Student: Here is a minibinder against a PARP catalytic domain-containing protein from Otophysi fish.

Target: FIMWAEDDLGPPGVPSLESRSEPAEGKVYRMYHGTSRSAAESIMAHGFSQSADGMLGRGVYLSRDLNKASRYPLNLPENQRVVLRVKVNVGRVKKIDRQGHPLQRSWHDHGYDTAWCPPECGMVPSGLEEDCVWDPNRIQVIDVKPKIQDPYVKI

Starting design: EEEEDEEELEGEGNSEDTAFLRLYRRAVRSTRRRARRTGSEDAIEHYRRLRRKLARLRPIYRARRQQ

Folding the sequences together gives this model.
Amino acid sequence: FIMWAEDDLGPPGVPSLESRSEPAEGKVYRMYHGTSRSAAESIMAHGFSQSADGMLGRGVYLSRDLNKASRYPLNLPENQRVVLRVKVNVGRVKKIDRQGHPLQRSWHDHGYDTAWCPPECGMVPSGLEEDCVWDPNRIQVIDVKPKIQDPYVKI
Amino acid sequence: EEEEDEEELEGEGNSEDTAFLRLYRRAVRSTRRRARRTGSEDAIEHYRRLRRKLARLRPIYRARRQQ
Repeated sequence: FIMWAEDDLGPPGVPSLESRSEPAEGKVYRMYHGTSRSAAESIMAHGFSQSADGMLGRGVYLSRDLNKASRYPLNLPENQRVVLRVKVNVGRVKKIDRQGHPLQRSWHDHGYDTAWCPPECGMVPSGLEEDCVWDPNRIQVIDVKPKIQDPYVKI
Repeated sequence: EEEEDEEELEGEGNSEDTAFLRLYRRAVRSTRRRARRTGSEDAIEHYRRLRRKLARLRPIYRARRQQ
């Protein structure tokens, strides 16, 4: 059992945002993307691609919560999962806090750049938060998160 | 334009660790390419930060192989 730990090797000045907090318009935040090794290679070579079929519609699905991101993709064993650390300019944010929300899959058509699903709102079976960013150009890959504790970073 | 270095192949040790280091090296190369293309100070610092992190990670993963 490997417990993910926040390390200090990430870029200075890019804040993480607690999963229950609404992102501020136009700000840049650190987020995570859990994926396979092959998808991570493609992302680093070509950038992100929109998912067409997620719960919040078309976009790139990210999480502010490292522990949540580390559980994806669900169909792979943990030793085959990779977590990318990214920074995201969130633009205009729409909170989608219930199943059947009128803008659940159409928030971008209404002028929003990011949809945010808060934790424990009944939309995600796990109860964890989710962010969907429509334009992949808002997302910059920072690095690949190592799964082992860096011995030079205590706690 | 930089030639890819292949000395990361140390056999069949921990395949997860080997795959991670290869992926991290790809990330470093990507940031280097962006830094050269743009000349941006932010891109150069990003590349240097990842290069330093890779240098720290390599011996940690090498030590894990010997357990």

How does it sit?

Tutor: A computational model supplies both the structures and the binding changes, so nothing here is measured. The binder's first helix lays Leu23 against the target's Ala40, Glu41, Met44, Val82 and Val144, with Phe20 and Tyr24 along target residues 143 to 146. Its second helix reaches the target's Pro11, Ile142, Asp143, Pro146 and Ile148.

Student: Binder Ala19 rests against target Arg37. What does glutamine in its place do?

Tutor: Predicted binding is weaker, and the mutant has no reliable placement. A longer side chain may be awkward in this setting, though no contacts confirm that.

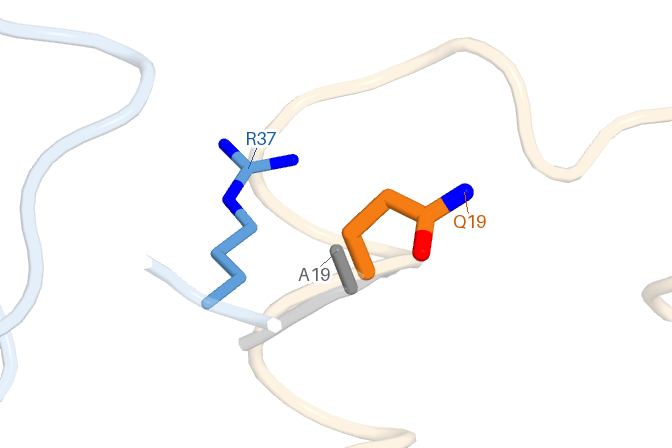
Glutamine in place of Ala19 near target Arg37, with the old side chain gray, the new one orange and target residues blue. Here and below, any dashes link polar atoms that lie close in one sampled model; the text goes by what most predictions agree on, which may be fewer bonds.

Student: What about glutamine in place of binder Tyr61, which lies against target Ile148?

Tutor: That is expected to hurt. The binding arrangement becomes uncertain, perhaps because glutamine covers isoleucine less well than an aromatic ring does.

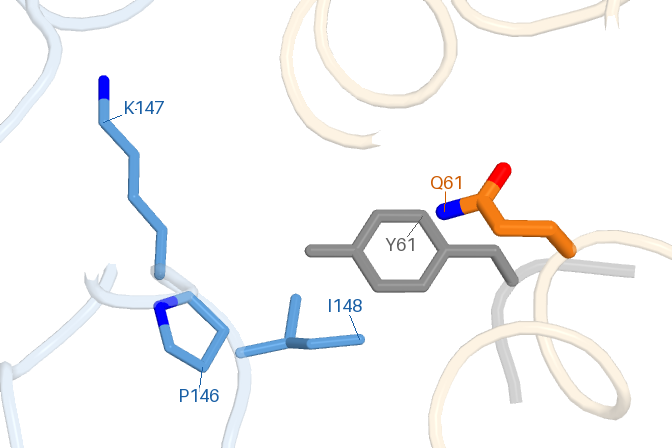
Glutamine in place of Tyr61, overlaid on the starting pose near target Pro146 and Ile148.

Student: Binder Arg49, Leu50 and Arg64 touch target Pro11, Asp143 and Ile148, respectively. Suppose they become methionine, valine and serine?

Tutor: The predicted effect is negative, with no dependable pose. Shorter side chains may lose packing, but the three replacements cannot be judged separately.

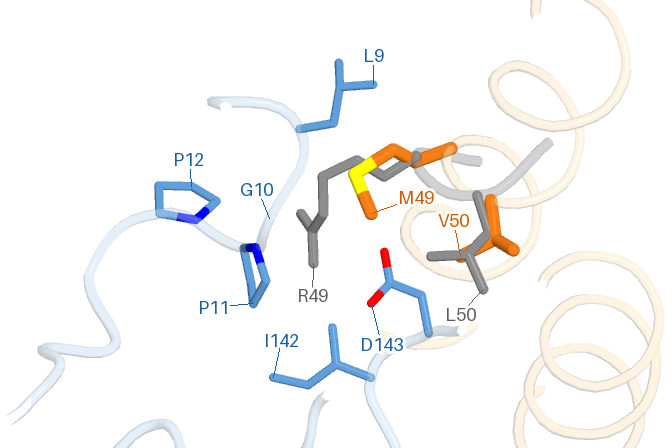
Methionine and valine in place of Arg49 and Leu50, overlaid on the starting pose near target Pro11 and Asp143.

Student: Take arginine in place of binder Ser30, serine in place of Thr38 and valine in place of Ile60. Ser30 grazes target Met44, Ile60 grazes target Ile148, and Thr38 has no lasting contact.

Tutor: This mutant is predicted to destabilize the complex. Its position is unresolved, and the sparse original contacts don't explain why.

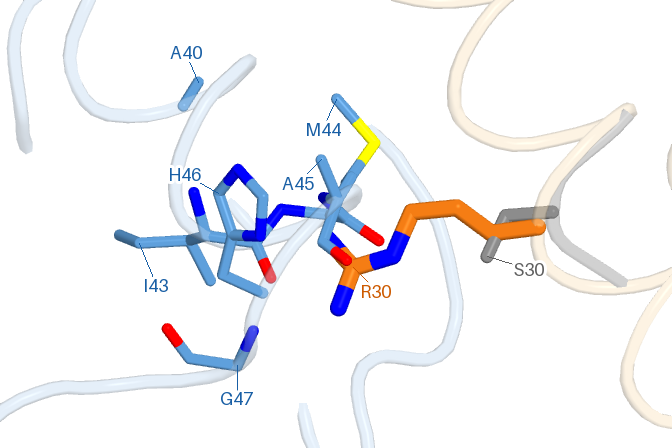
Arginine in place of Ser30, overlaid on the starting pose near target Ile43 and Met44.

Student: Binder Tyr24 leans on target Asp143 and Val144. And aspartate in its place?

Tutor: Predicted binding is weaker, without a trustworthy pose. Losing the ring and putting a negative charge beside target Asp143 could both contribute. The starting design remains the current lead.

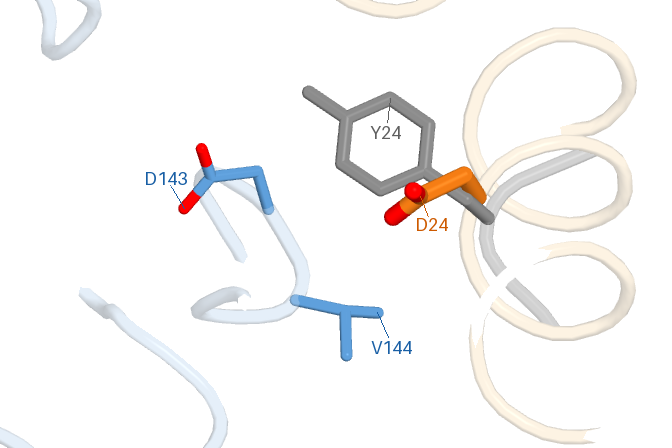
Aspartate in place of Tyr24, overlaid on the starting pose near target Asp143 and Val144.

Student: How does tryptophan fare in place of binder Arg49, which touches target Pro11?

Tutor: It is predicted to stabilize the complex, making this mutant the current lead. Trp49 meets the target's Asp8, Gly10, Pro11, Ile142 and Asp143, while binder His46 gains a hydrogen bond to target Gln140. The broad ring probably covers this loop and the neighboring strand better than a slender arginine.

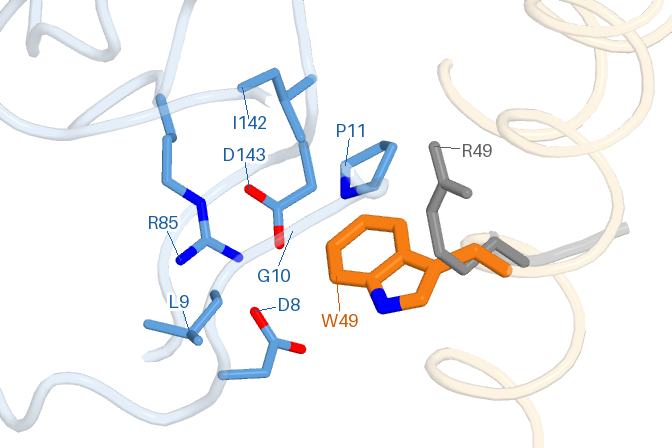
Tryptophan in place of Arg49 near target Asp8, Gly10, Pro11, Ile142 and Asp143.

Student: In the current lead, binder Leu23 nestles against target Ala40, Glu41 and Met44. What happens with methionine in its place?

Tutor: Predicted binding is much weaker, and no clear pose emerges. Methionine is also hydrophobic, so leucine's branched shape may be what matters.

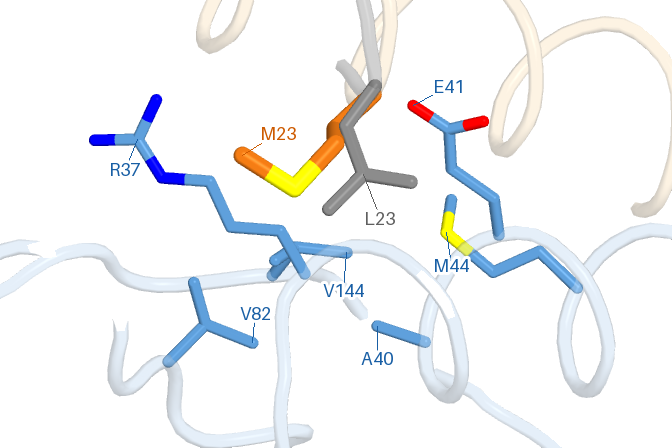
Methionine in place of Leu23 near target Ala40, Glu41, Met44 and Val82.

Student: And tyrosine in place of Leu23, against those same target residues?

Tutor: That is expected to hurt badly. The model cannot settle on a placement, possibly because the long, rigid ring crowds the site.

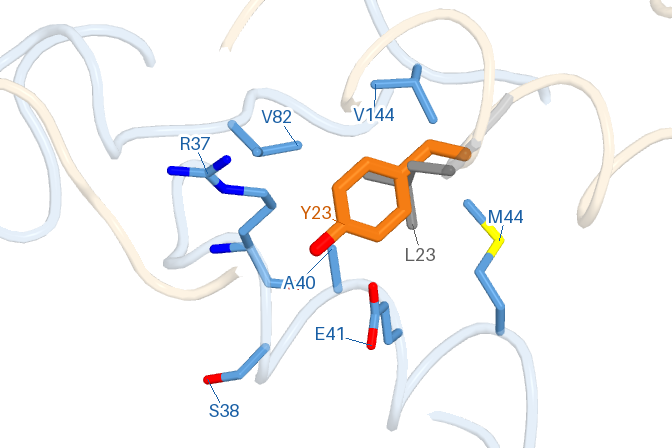
Tyrosine in place of Leu23, overlaid on the current lead's pose near target Ala40, Glu41 and Met44.

Student: What about histidine in place of Leu23 there?

Tutor: The predicted effect is strongly negative, again with an uncertain pose. Histidine is flat and polar. Together, these replacements suggest a site that needs both leucine's shape and its hydrophobicity.

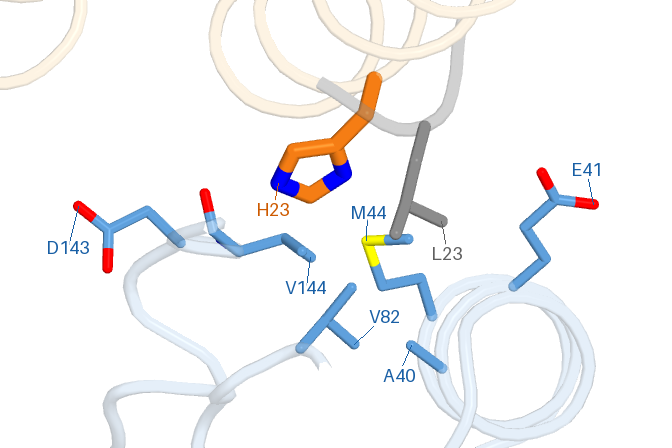
Histidine in place of Leu23 near target Ala40, Met44, Val82 and Val144.

Student: Binder Tyr24 now hydrogen-bonds to target Asp143, besides touching it and Val144. Suppose tryptophan takes its place?

Tutor: Predicted binding is far weaker, with no convincing arrangement. Tryptophan is aromatic too, but it is bulkier and lacks the hydroxyl that probably makes that bond.

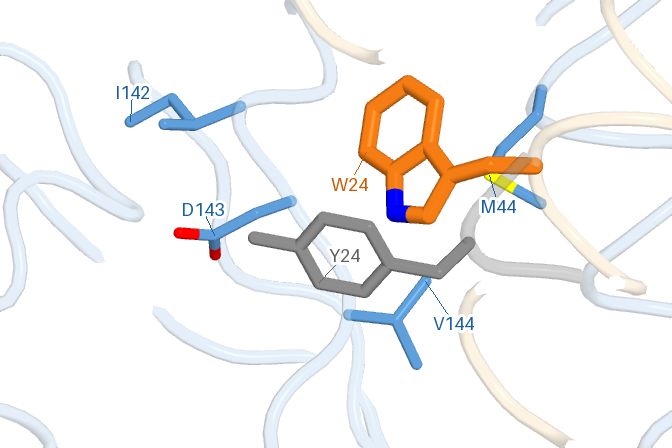
Tryptophan in place of Tyr24 near target Asp143 and Val144.

Student: Consider isoleucine in place of binder Glu16, serine in place of Lys53 and methionine in place of Leu57. Glu16 touches target Asn79 and pairs with Lys147, near the like-charged Glu78. Lys53 pairs with target Asp7 and Asp143, near Arg85. Leu57 just brushes target Pro146.

Tutor: The combination is predicted to destabilize the complex greatly, leaving its geometry in doubt. Lost salt bridges may outweigh any relief from like-charge repulsion, though no replacement is isolated.

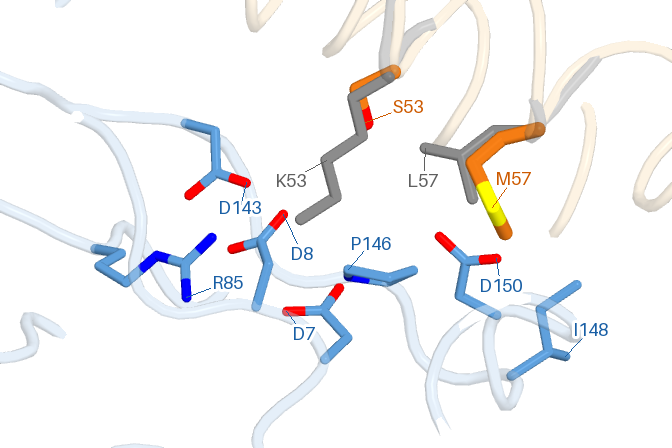
Serine and methionine in place of Lys53 and Leu57, overlaid on the current lead's pose near target Asp7, Asp143 and Pro146.

Student: What about glycine in place of binder Ala19, and aspartate in place of both His46 and Leu50? Ala19 touches target Arg37, and Leu50 target Asp143. His46 touches target Pro11 and Ile142, hydrogen-bonding to Gln140 and the Ile142 backbone.

Tutor: Predicted binding is much weaker, and no credible pose is found. Glycine can loosen a helix, and the aspartates may repel target Asp143.

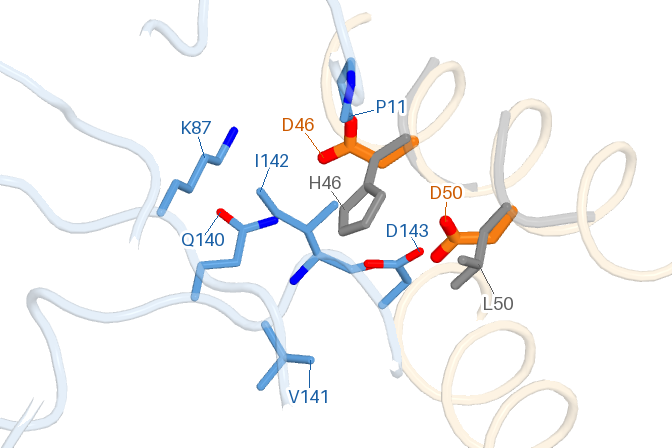
Aspartates in place of His46 and Leu50, overlaid on the current lead's pose near target Pro11, Ile142 and Asp143.

Student: And arginine in place of binder Ser30 by itself, where serine only skims target Met44?

Tutor: The predicted effect is positive, so Arg30 joins Trp49 in the current lead. It lies against target Met44 and hydrogen-bonds to the backbone of Ile43 and Met44, probably reaching carbonyls left exposed near the end of that helix. Its earlier setback may reflect the accompanying replacements or the absence of Trp49.

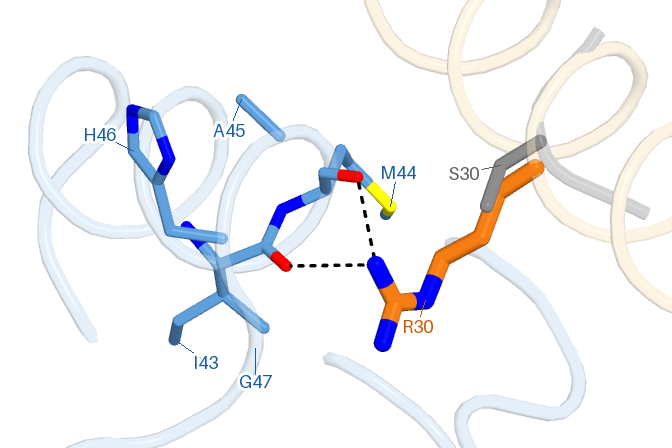
Arginine in place of Ser30 near target Ile43, Met44 and Ala45.

Student: Take glutamine in place of binder Ala19, methionine in place of Arg26 and glutamate in place of Arg34. The old residues touch target Arg37, Met44 and Gln140, respectively.

Tutor: Predicted binding is stronger, and all three enter the current lead. Gln19 stays against target Arg37, Met26 covers target Glu41 and Met44, and Glu34 has no persistent contact. Binder Glu16 no longer sits near target Glu78, while Trp49 loses target Ile142 and Arg56 loses its salt bridge to target Asp150. Methionine's packing may help, but this mutant cannot assign credit, and Gln19 alone was unfavorable in the starting design.

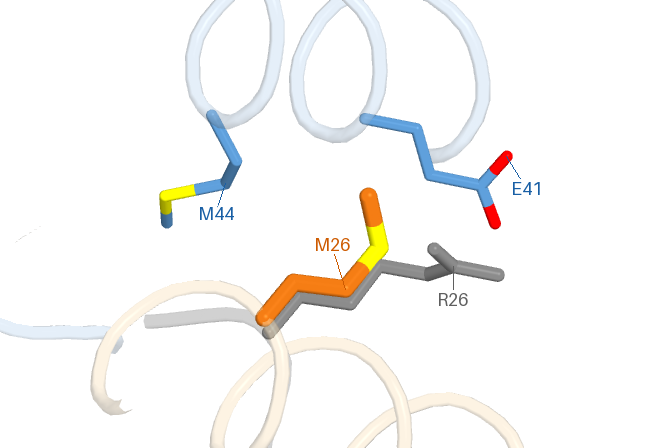
Methionine in place of Arg26 near target Glu41 and Met44.

Student: What if arginine returns in place of binder Met26, which lies on target Glu41 and Met44?

Tutor: That is expected to hurt severely, and the pose becomes unreliable. Earlier designs accommodated arginine, but this background appears to depend on methionine, perhaps for its nonpolar contact with target Met44.

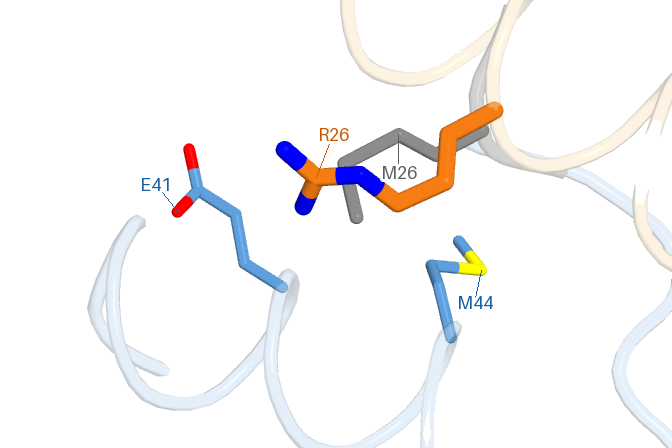
Arginine in place of Met26, overlaid on the current lead's pose near target Glu41 and Met44.

Student: Suppose we put leucine in place of binder Glu16, glutamate in place of Gln19 and tyrosine in place of Met26. Glu16 touches target Asn79, Gln19 target Arg37, and Met26 target Glu41 and Met44.

Tutor: The predicted effect is strongly negative. Yet Leu16 meets target Lys147, Glu19 forms a salt bridge with target Arg37, and Tyr26 keeps methionine's partners. These contacts don't explain the loss, and an added salt bridge evidently guarantees nothing.

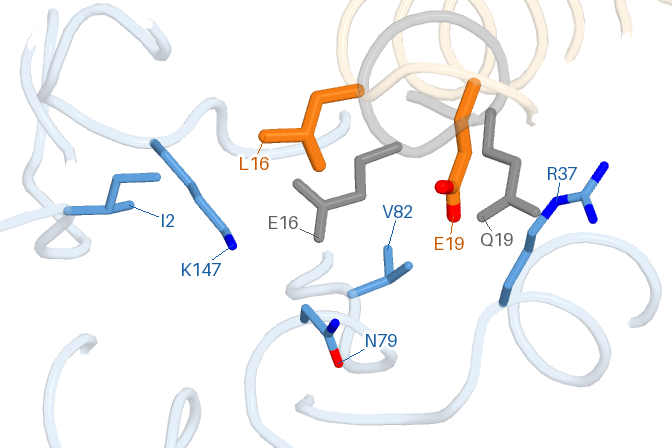
Leucine and glutamate in place of Glu16 and Gln19 near target Arg37, Asn79 and Lys147.

Student: What about leucine in place of the binder's own Glu41, valine in place of His46 and phenylalanine in place of Leu54? Only His46 has steady contacts, touching target Pro11 and Ile142 and hydrogen-bonding to the latter's backbone.

Tutor: This mutant is predicted to stabilize the complex and becomes the current lead. Val46 keeps both partners without the hydrogen bond, while Leu41 and Phe54 stay off the interface. Binder Lys53 gains packing against target Asp143, Tyr24 loses its own, and Arg22 loses a salt bridge to target Glu41. Valine may suit its nonpolar neighbors, or the other replacements may firm up the binder's fold.

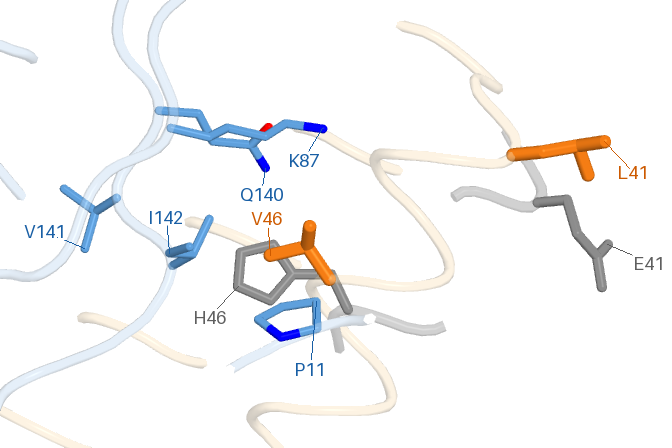
Valine and leucine in place of binder His46 and Glu41 near target Pro11, Gln140 and Ile142.

Student: Consider leucine in place of binder Phe20, histidine in place of Tyr24 and arginine in place of Tyr61. Phe20 spans target Val144, Lys145 and Pro146. Tyr24 touches target Val144 and hydrogen-bonds to Asp143, while Tyr61 grazes target Pro146.

Tutor: Predicted binding is far weaker, with no well-defined placement. Reduced aromatic coverage along this stretch is a plausible cause, though the individual effects are unknown.

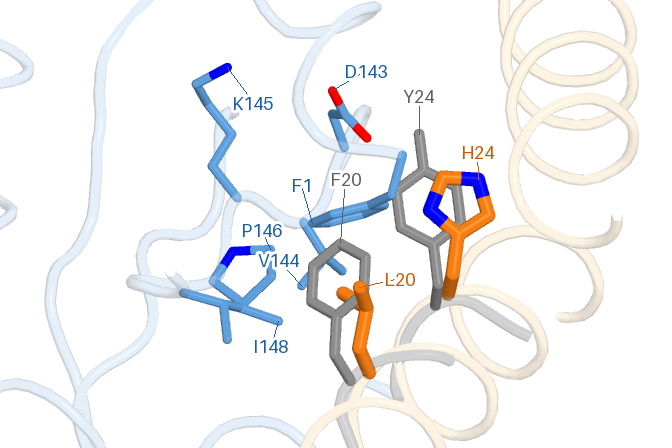
Leucine and histidine in place of Phe20 and Tyr24, overlaid on the current lead's pose near target Asp143, Val144 and Pro146.

Student: Which design comes out best overall?

Tutor: The one carrying Gln19, Met26, Arg30, Glu34, Leu41, Val46, Trp49 and Phe54. Its predicted binding is far stronger than the starting design's, and its interface is modelled with confidence.

Final design: EEEEDEEELEGEGNSEDTQFLRLYRMAVRRTRREARRTGSLDAIEVYRWLRRKFARLRPIYRARRQQ

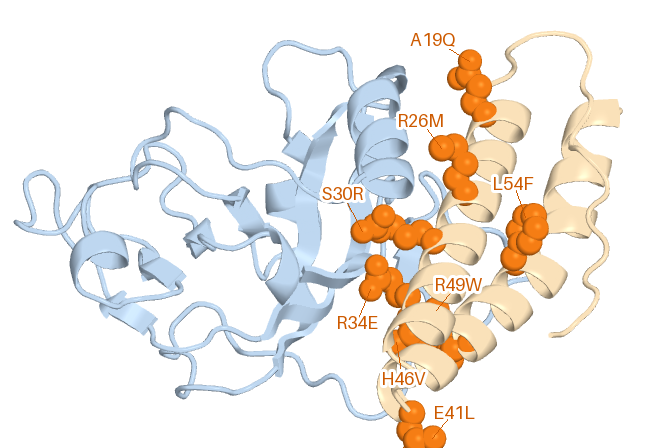
The final complex, with the target pale blue, the binder pale orange and side chains that differ from the start as orange spheres.

Student: So what does this target want from a binder?

Tutor: The predictions favor leucine at binder position 23, among target Ala40, Met44, Val82 and Val144, with methionine at 26 over target Met44 and arginine at 30 reaching the nearby backbone. They favor tyrosine at 24, hydrogen-bonded to target Asp143, and a broad tryptophan at 49 over the target loop around Pro11.

Less certainly, since they changed only in groups, they support keeping binder Phe20 along target Val144 to Pro146, a compact residue such as Val46 against target Ile142, and the salt bridges from Glu16 to target Lys147 and from Lys53 to target Asp143.

They argue against methionine or rings at binder position 23, tryptophan at 24, restoring arginine at 26, and acidic side chains facing target Asp143.